# Shaping a minibinder against hydroxyisourate hydrolase

Our target was hydroxyisourate hydrolase from Actinomycetes, an enzyme of uric acid breakdown, and the sequence used may be one domain of it. The binding site lay across several strands and the loops beside them.

Here is the target: MTVSAHVLDGVRGGPVAGVGVRLDRLRGDGTWHRITEGTTDRNGRFGCFESGGLSTGTYRWVFAAGDFFARQNVSSFHPEVPVVFAVEDSSQKYHVPLLLSPFSYTTYRGY

And here is the starting binder, 64 residues long: HYSPEEIYRIAKIMLFKLAAQNGGRIDKEFRKKAYELVHRRFGNASSEEVDKRIAQAIEWLEGI

Co-folded model of the target and the binder:
């Protein structure tokens, strides 16, 4: 995967399947262009391959946490969780783990 | 008393958050801090059992 995300349950650390995700790239006019979208798989992962790597620029993963918890009949705080990151080296891979709970989350740049 | 599974579950969450504080690197310094942190949390448990669960949690973290 050139760019990927991994959603984990903030209580048990187990994978979270079925979370809506999208990847956007920031345009010069300040609007976001949708690159791809989908849902996390049974291992809690989503990603795509970009031949030649990601172009330099500003990107975001957006996780549809609110919809996910609503389908579980669970109250939650974040309608979406956006994780904005810079790509300054197209030869690198960009991975975003997300530890997700109904009222908090933690993320970092994975390798 | 914590079961091995409970130690593992708690260690996973602790080490995920430690990785977030340390720029996502799982290097020698991270490993030293990880063992120190988790042993402090589970001071009443078997040192051997805690070591095993930390190693397991680090392997899990490396697979993220």
């Amino acid at each position: 995967m050139t760019v990927s995300a991994h959603v984990l349950d903030g209580v048990r650390g187990g994978p979270v399947a079925g979370v809506g995700v999208r990847l956007d790239r920031l345009r010069g006019d300040g609007t976001w262009h949708r690159i791809t979208e989908g849902t996390t798989d049974r291992n809690g992962r989503f990603g795509c391959f970009e031949s030649g790597g990601l172009s330099t620029g500003t990107y975001r993963w957006v996780f549809a946490a609110g919809d996910f918890f609503a389908r579980q009949n669970v109250s939650s705080f974040h309608p979406e969780v956006p994780v904005v990151f810079a790509v300054e080296d197209s030869s690198q891979k960009y991975h975003v783990p997300l530890l997700l709970s109904p009222f908090s989350y933690t993320t970092y740049r994975g390798y | 008393h914590y079961s091995p599974e409970e130690i593992y579950r708690i260690a996973k969450i602790m080490l995920f958050k430690l990785a977030a504080q340390n720029g996502g690197r799982i290097d020698k310094e991270f490993r030293k801090k990880a063992y120190e942190l988790v042993h402090r949390r589970f001071g009443n448990a078997s040192s051997e059992e805690v070591d095993k669960r930390i190693a397991q949690a680090i392997e899990w973290l490396e697979g993220i």

Every structure and outcome here was computed, and none was measured.

Let's get our bearings in the starting model. On the binder's first helix, Phe16 lay against the target's Leu8, Pro97, Leu98, Leu99, Thr106 and Tyr108. To one side, binder Arg9 and Lys12 met target Arg12, and binder Ile13 touched Leu99. To the other, binder Ala19 and Ala20 faced Tyr108, and binder Arg25 reached target Tyr111. Near the binder's C terminus, Trp60, Gly63 and Ile64 covered a patch around the target's His6, Leu8 and Arg45.

Each mutant was built from the best design so far, the current lead, and compared with it.

## The C terminus and the binder's loops

We begin with E48R+G63E, which increased predicted affinity. Both substitutions sat in the third helix. Position 48 had no lasting contact with the target before or after, and Glu63 kept the backbone hydrogen bond that glycine had made to target Arg45. Binder Ile64 actually lost its bond to Arg45 and its packing against target Pro97, so the contacts did not explain the gain. This became the current lead.

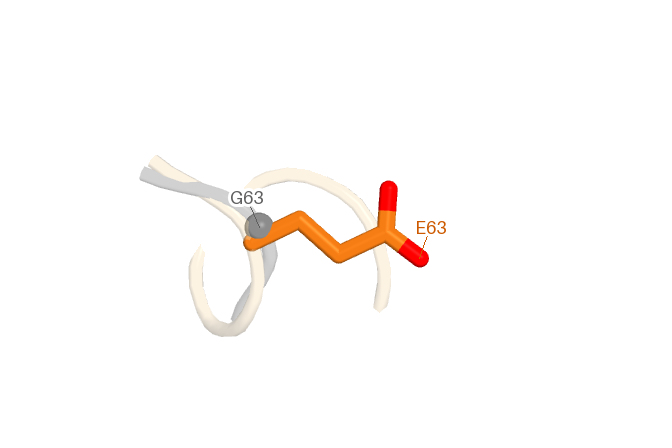
G63E is shown with the old residue gray and the new one orange; target residues, blue in other close-ups, are too distant to be drawn. Throughout, dashed lines are the polar contacts of just the one model drawn; the discussion ignores those that don't recur across predictions.

A45S left predicted affinity about the same. Neither alanine nor serine at this binder loop position steadily touched the target, so the added hydroxyl had no obvious partner there. It was not kept.

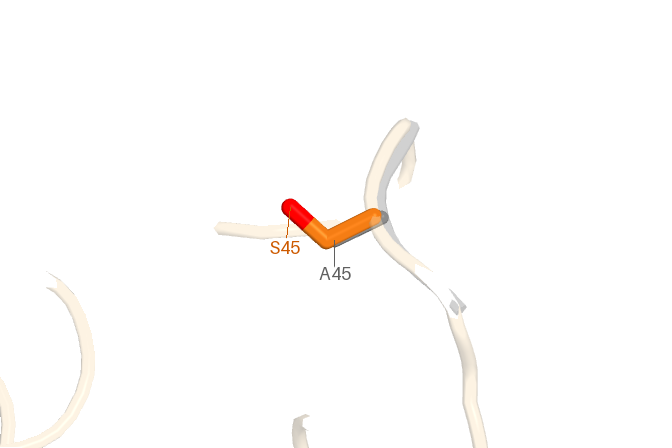
A45S, with no target residue near enough to draw.

K17R+A20W+I64Q scored far below the current lead, and could not be placed on the target with confidence. Previously, Lys17 had rested on target Leu99, Ala20 on Tyr108, and Ile64 on His6 and Leu8. Tryptophan may have crowded the tyrosine, and polar glutamine may have suited the leucine poorly, but we cannot apportion the loss.

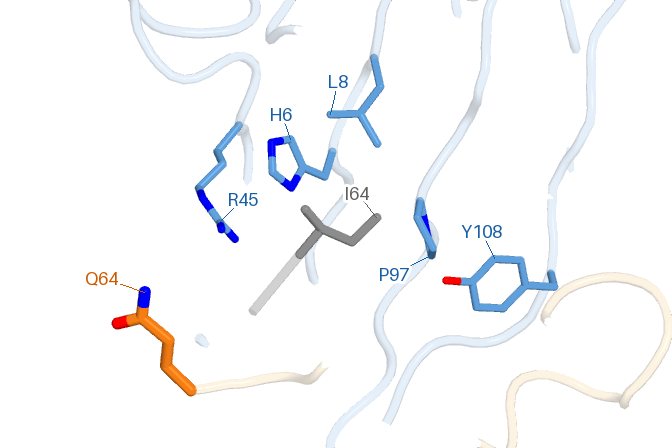
I64Q, laid onto the earlier design's pose, with target His6, Leu8, Arg45, Pro97 and Tyr108.

With R25K, predicted affinity hardly moved. The loop arginine had only grazed target Tyr111, and lysine did likewise. One long, positive side chain apparently stood in for another, and the current lead stayed.

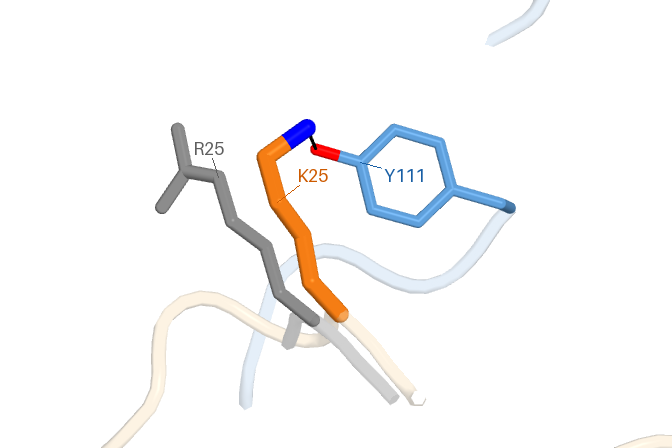
R25K beside target Tyr111.

## The first helix and the surface beneath it

I13V+G24A+K28P was expected to reduce affinity greatly. Ile13 had packed against target Gly10, Val11 and Leu99, whereas valine, one carbon smaller, merely brushed them. Ala24 made firmer contact with target Tyr108 than glycine had, and position 28 stayed off the interface. Looser packing could have been responsible, but so could the backbone, with a flexible loop glycine gone and a proline in the second helix.

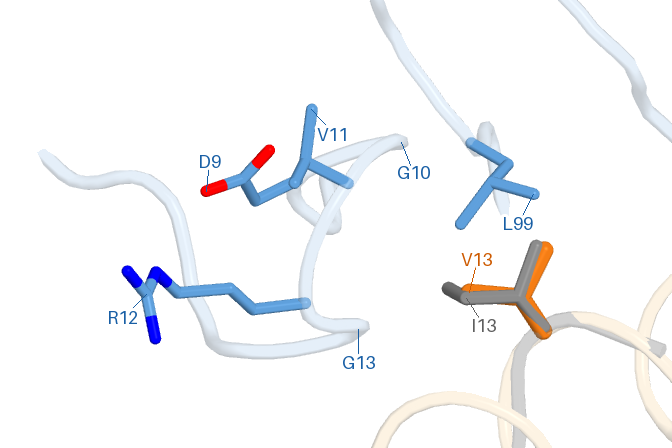
I13V with target residues Asp9 through Gly13 and Leu99.

For R9V+F16L+K17N, predicted affinity decreased sharply, and no reliable pose emerged. The substitutions removed the arginine lying on target Arg12, the aromatic ring spanning the strands, and the lysine beside target Leu99. Leucine is hydrophobic but lacks phenylalanine's broad, flat face, which plausibly contributed.

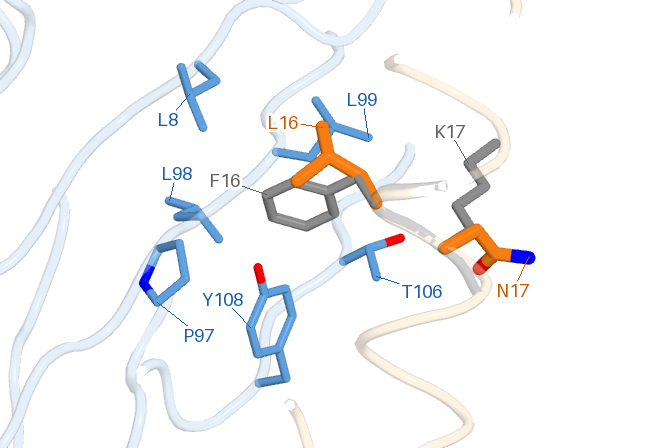
F16L+K17N, laid onto the earlier design's pose, with target Leu8, Pro97, Leu98, Leu99, Thr106 and Tyr108.

Next came I13H+G23E+G24R, which scored far below the current lead. Its placement was uncertain, so we can reason only from the old contacts. Histidine put a polar ring where isoleucine had met target Val11 and Leu99. The two glycines had skimmed the target around Arg109 and Tyr111, where large, charged replacements may have strained the binder's loop.

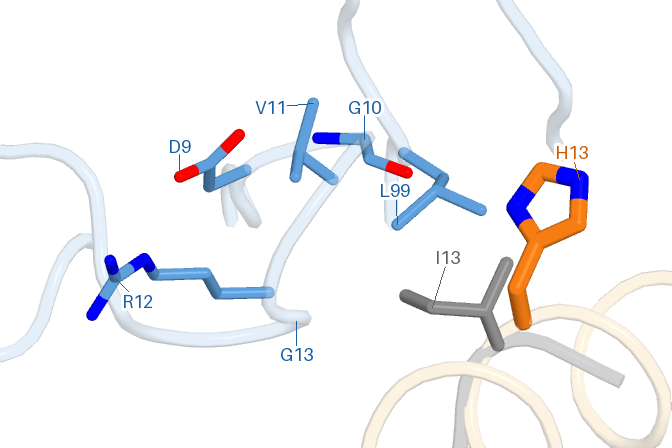
I13H with the target's Asp9 to Gly13 stretch and Leu99.

What about R9S+F16M? Predicted affinity decreased steeply, again without a dependable pose. Serine offered little of the reach that had let Arg9 lie on target Arg12, and flexible methionine may have covered the strands less well than a rigid ring. Notice, though, that both mutants lacking Phe16 also lacked Arg9, so the effects were not separated.

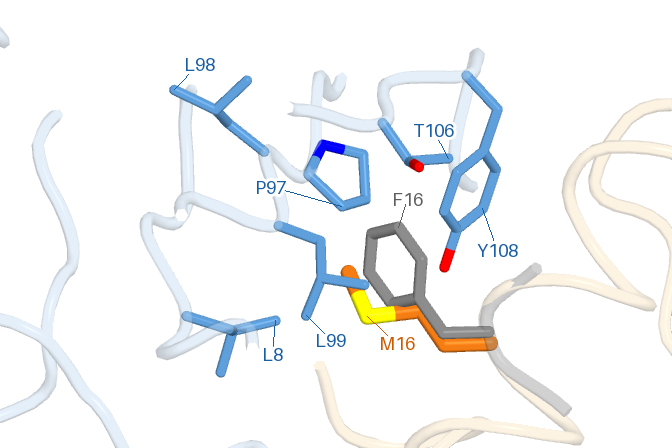
F16M among target Leu8, Pro97, Leu98, Leu99, Thr106 and Tyr108.

K12L scored about level with the current lead. Lysine's hydrogen bond to the backbone of target Arg12 gave way to leucine packing against target Leu8 and Gly14. Other contacts shifted too: binder Arg9 and Ile13 gained target Gly13, while Ile13 lost Val11 and Leu99, and binder Trp60 lost Gly13. Gains and losses seemed to cancel, and lysine stayed.

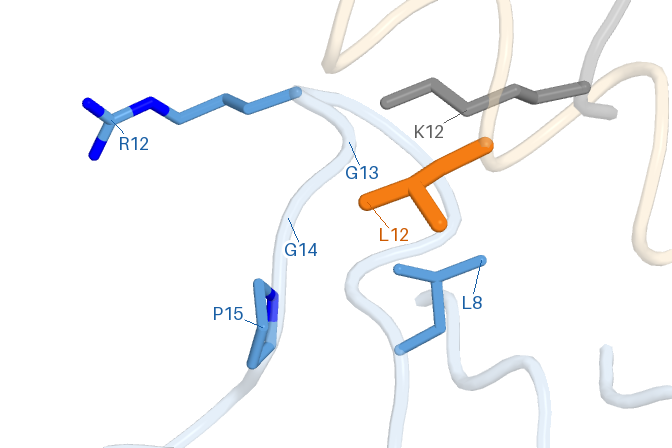
K12L near target Leu8, Arg12, Gly13, Gly14 and Pro15.

## The rim of the interface and beyond

E63Q made no appreciable difference to predicted affinity, and was not carried forward. Glutamine made the same hydrogen bond to target Arg45 as glutamate and glycine before it. That bond came from the binder's backbone, which probably explains why removing the side chain's charge mattered so little.

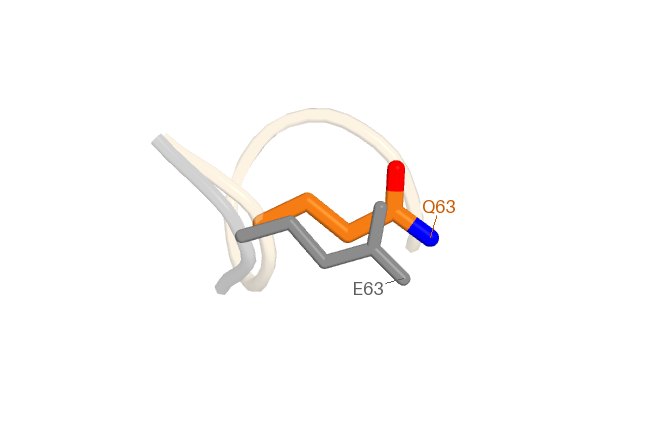
E63Q, with no target residue within drawing distance.

I10R+N22H+Y35R was expected to enhance affinity, and became the current lead. None of these positions, two in the first helix and one in the second, held a steady target contact before or after. Elsewhere, however, binder Arg9 gained a hydrogen bond to the backbone of target Val11, and binder Arg25 settled against Tyr111. The benefit may therefore have been indirect, and no single substitution can claim it.

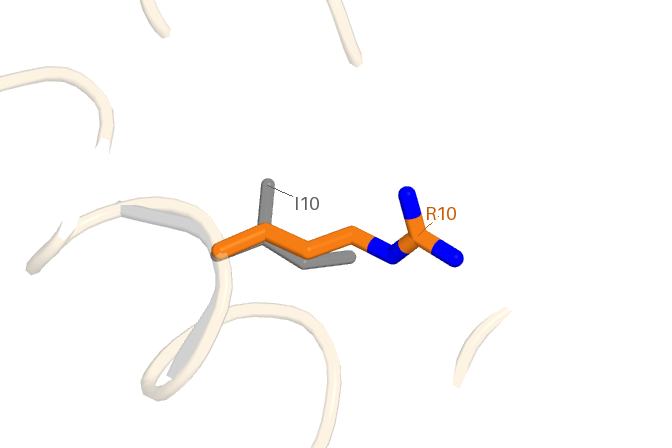
I10R, with no target residue close enough to appear.

## The target's His6 patch and surrounding loops

I64Y decreased predicted affinity by a large margin. The terminal isoleucine had packed against target His6 and Leu8, with a backbone hydrogen bond to His95. Tyrosine touched both histidines and hydrogen-bonded to His6, but gave up Leu8 and the His95 bond. The first helix's contacts changed as well: Arg9 lost its bond to target Val11, and Lys12 switched from target Arg12 to Gly13. The bulky ring may have shifted how the whole binder sat.

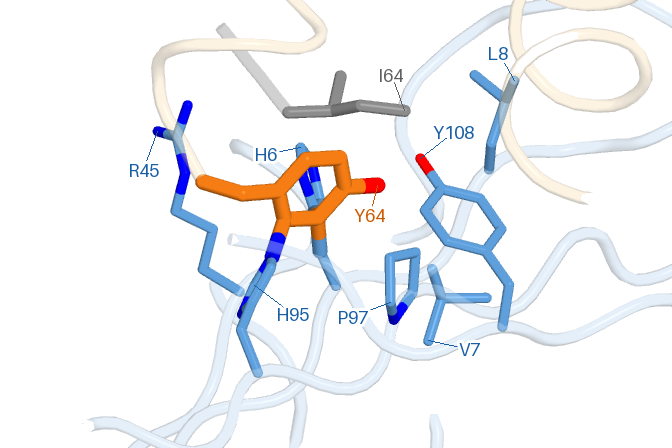
I64Y with target residues including His6, Leu8, Arg45 and His95.

The mutant R9E+I13Q+R25V scored below the current lead. Binder Arg9 had sat close to the like charge of target Arg12, and glutamate turned that into a salt bridge, though the bond to target Val11 went. Gln13 exchanged packing on target Val11 and Leu99 for hydrogen bonds to the backbone of Gly10 and Val11. Meanwhile, Val25 lost hold of target Tyr111, and binder Phe16 lost Leu8. Polar groups must shed water to pair up, so the new bonds may not have repaid the lost contacts.

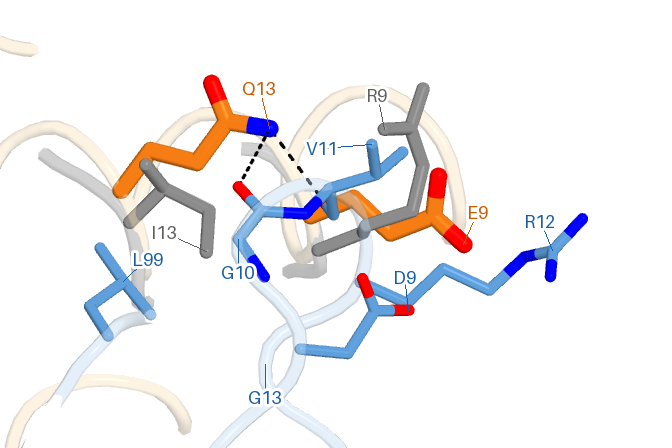
R9E+I13Q with target residues Asp9 through Gly13 and Leu99.

With A20L+R25Q, predicted affinity decreased greatly, and the binder's position became uncertain. In the current lead, Ala20 had pressed its methyl group against target Tyr108, while Arg25 had both rested on target Tyr111 and hydrogen-bonded to it. Leucine may have needed more room than the helix had there, as we suspected for tryptophan, although the shorter glutamine could also have contributed.

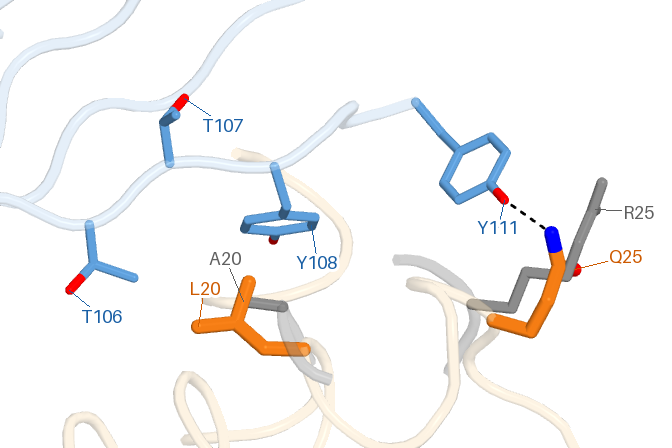
A20L+R25Q with target Thr106, Thr107, Tyr108 and Tyr111.

W60F+I64V was expected to reduce affinity. Trp60 had rested on target Leu8 and Gly13; phenylalanine kept Leu8 and picked up His6, Gly14 and Pro15. Val64, however, only grazed target Arg45, losing isoleucine's contacts with His6, Leu8 and His95, and binder Ile13 came off Leu99. Shrinking both side chains together seemingly loosened the fit, even though both remained hydrophobic.

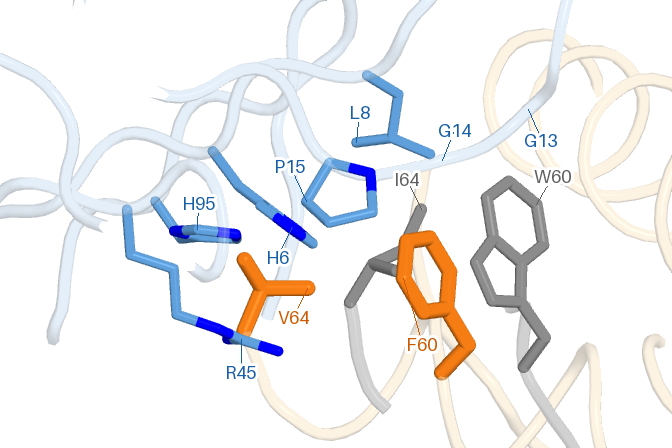
W60F+I64V with target His6, Leu8, Gly13 through Pro15, Arg45 and His95.

## Around the target's Tyr108

A19V+A20I+E63Q scored far below the current lead and gave no trustworthy pose. Both alanines had lain against target Tyr108. Valine and isoleucine branch right beside the backbone, which adds bulk close to a helix and tends to make it less stable. Since E63Q alone had been neutral in an earlier lead, suspicion fell on the other two substitutions, without separating them.

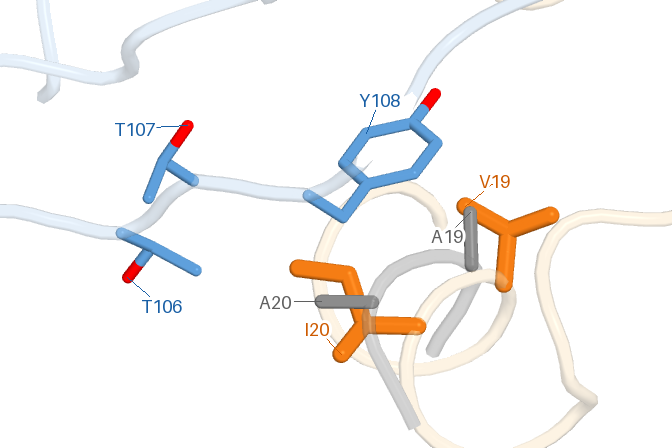
A19V+A20I beside target Thr106, Thr107 and Tyr108.

And A20E by itself? It was expected to reduce affinity severely. Glutamate still touched target Tyr108 and also reached Thr106, but it put a longer, charged side chain where a methyl group had sat. Burying that charge may have been costly. Yet mutants carrying uncharged tryptophan, leucine or isoleucine here had also fared very badly, so limited space was the simplest inference that fitted them all.

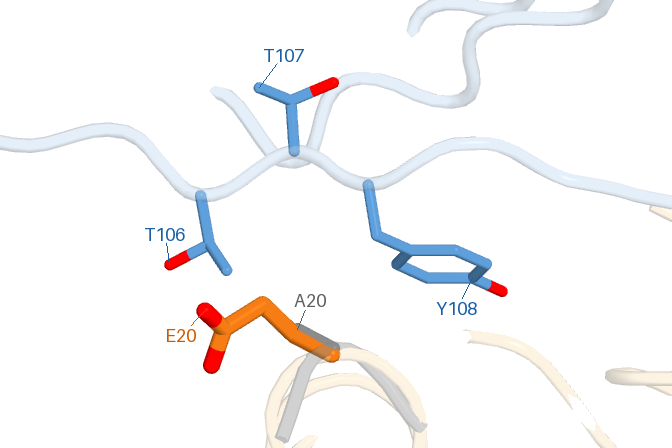
A20E with target Thr106, Thr107 and Tyr108.

A19L increased predicted affinity and became the current lead. Like the alanine it replaced in the first helix, leucine packed against target Tyr108, so it gained no new partner. Its larger hydrophobic surface may simply have covered the ring better. Leucine also sits more comfortably in a helix than valine, though valine had been tried here only alongside other substitutions.

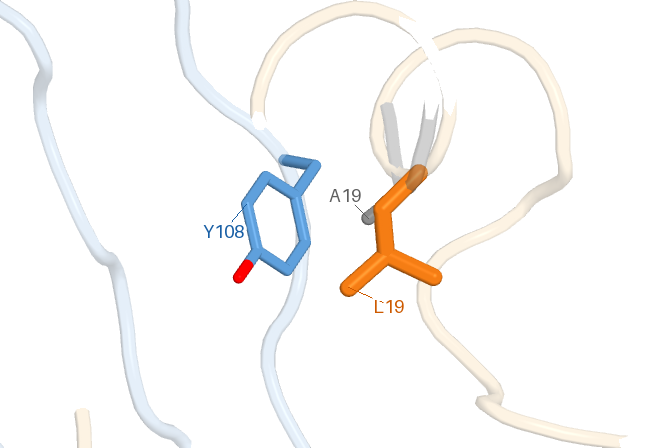
A19L beside target Tyr108.

## The whole interface

That mutant was the best design overall, carrying I10R+A19L+N22H+Y35R+E48R+G63E. It scored far above the starting binder, and its interface was predicted with confidence.

Here is its sequence: HYSPEEIYRRAKIMLFKLLAQHGGRIDKEFRKKARELVHRRFGNASSREVDKRIAQAIEWLEEI

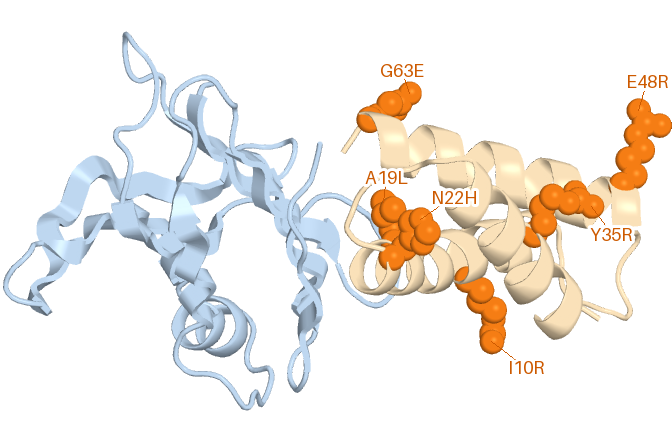
The final complex, with the target pale blue, the binder pale orange, and side chains that differ from the start as orange spheres.

So what did this target want from a binder? The predictions favored a hydrophobic face on the first helix, with Phe16 spread across the target's strands and Ile13 against its Val11 and Leu99. Every mutant that replaced either scored lower, although each carried other substitutions too. The clearest lesson came at target Tyr108, where neighboring binder positions had different preferences: leucine at 19, but little alanine at 20.

At the C terminus, the predictions favored Trp60 and Ile64 over the target's Leu8, with position 63 offering its backbone to target Arg45. The rim was more forgiving. Arg9 and Lys17 stayed in the best design, while position 12 accepted leucine and position 25 accepted lysine. Substitutions away from the interface also improved the predictions, for reasons that remained unclear.

The things to avoid, by these predictions, were bulk or charge at position 20, tyrosine at 64, and trading hydrophobic packing for new polar bonds. With less certainty, they also argued against replacing the binder's loop glycines at 23 and 24 or putting proline in its second helix.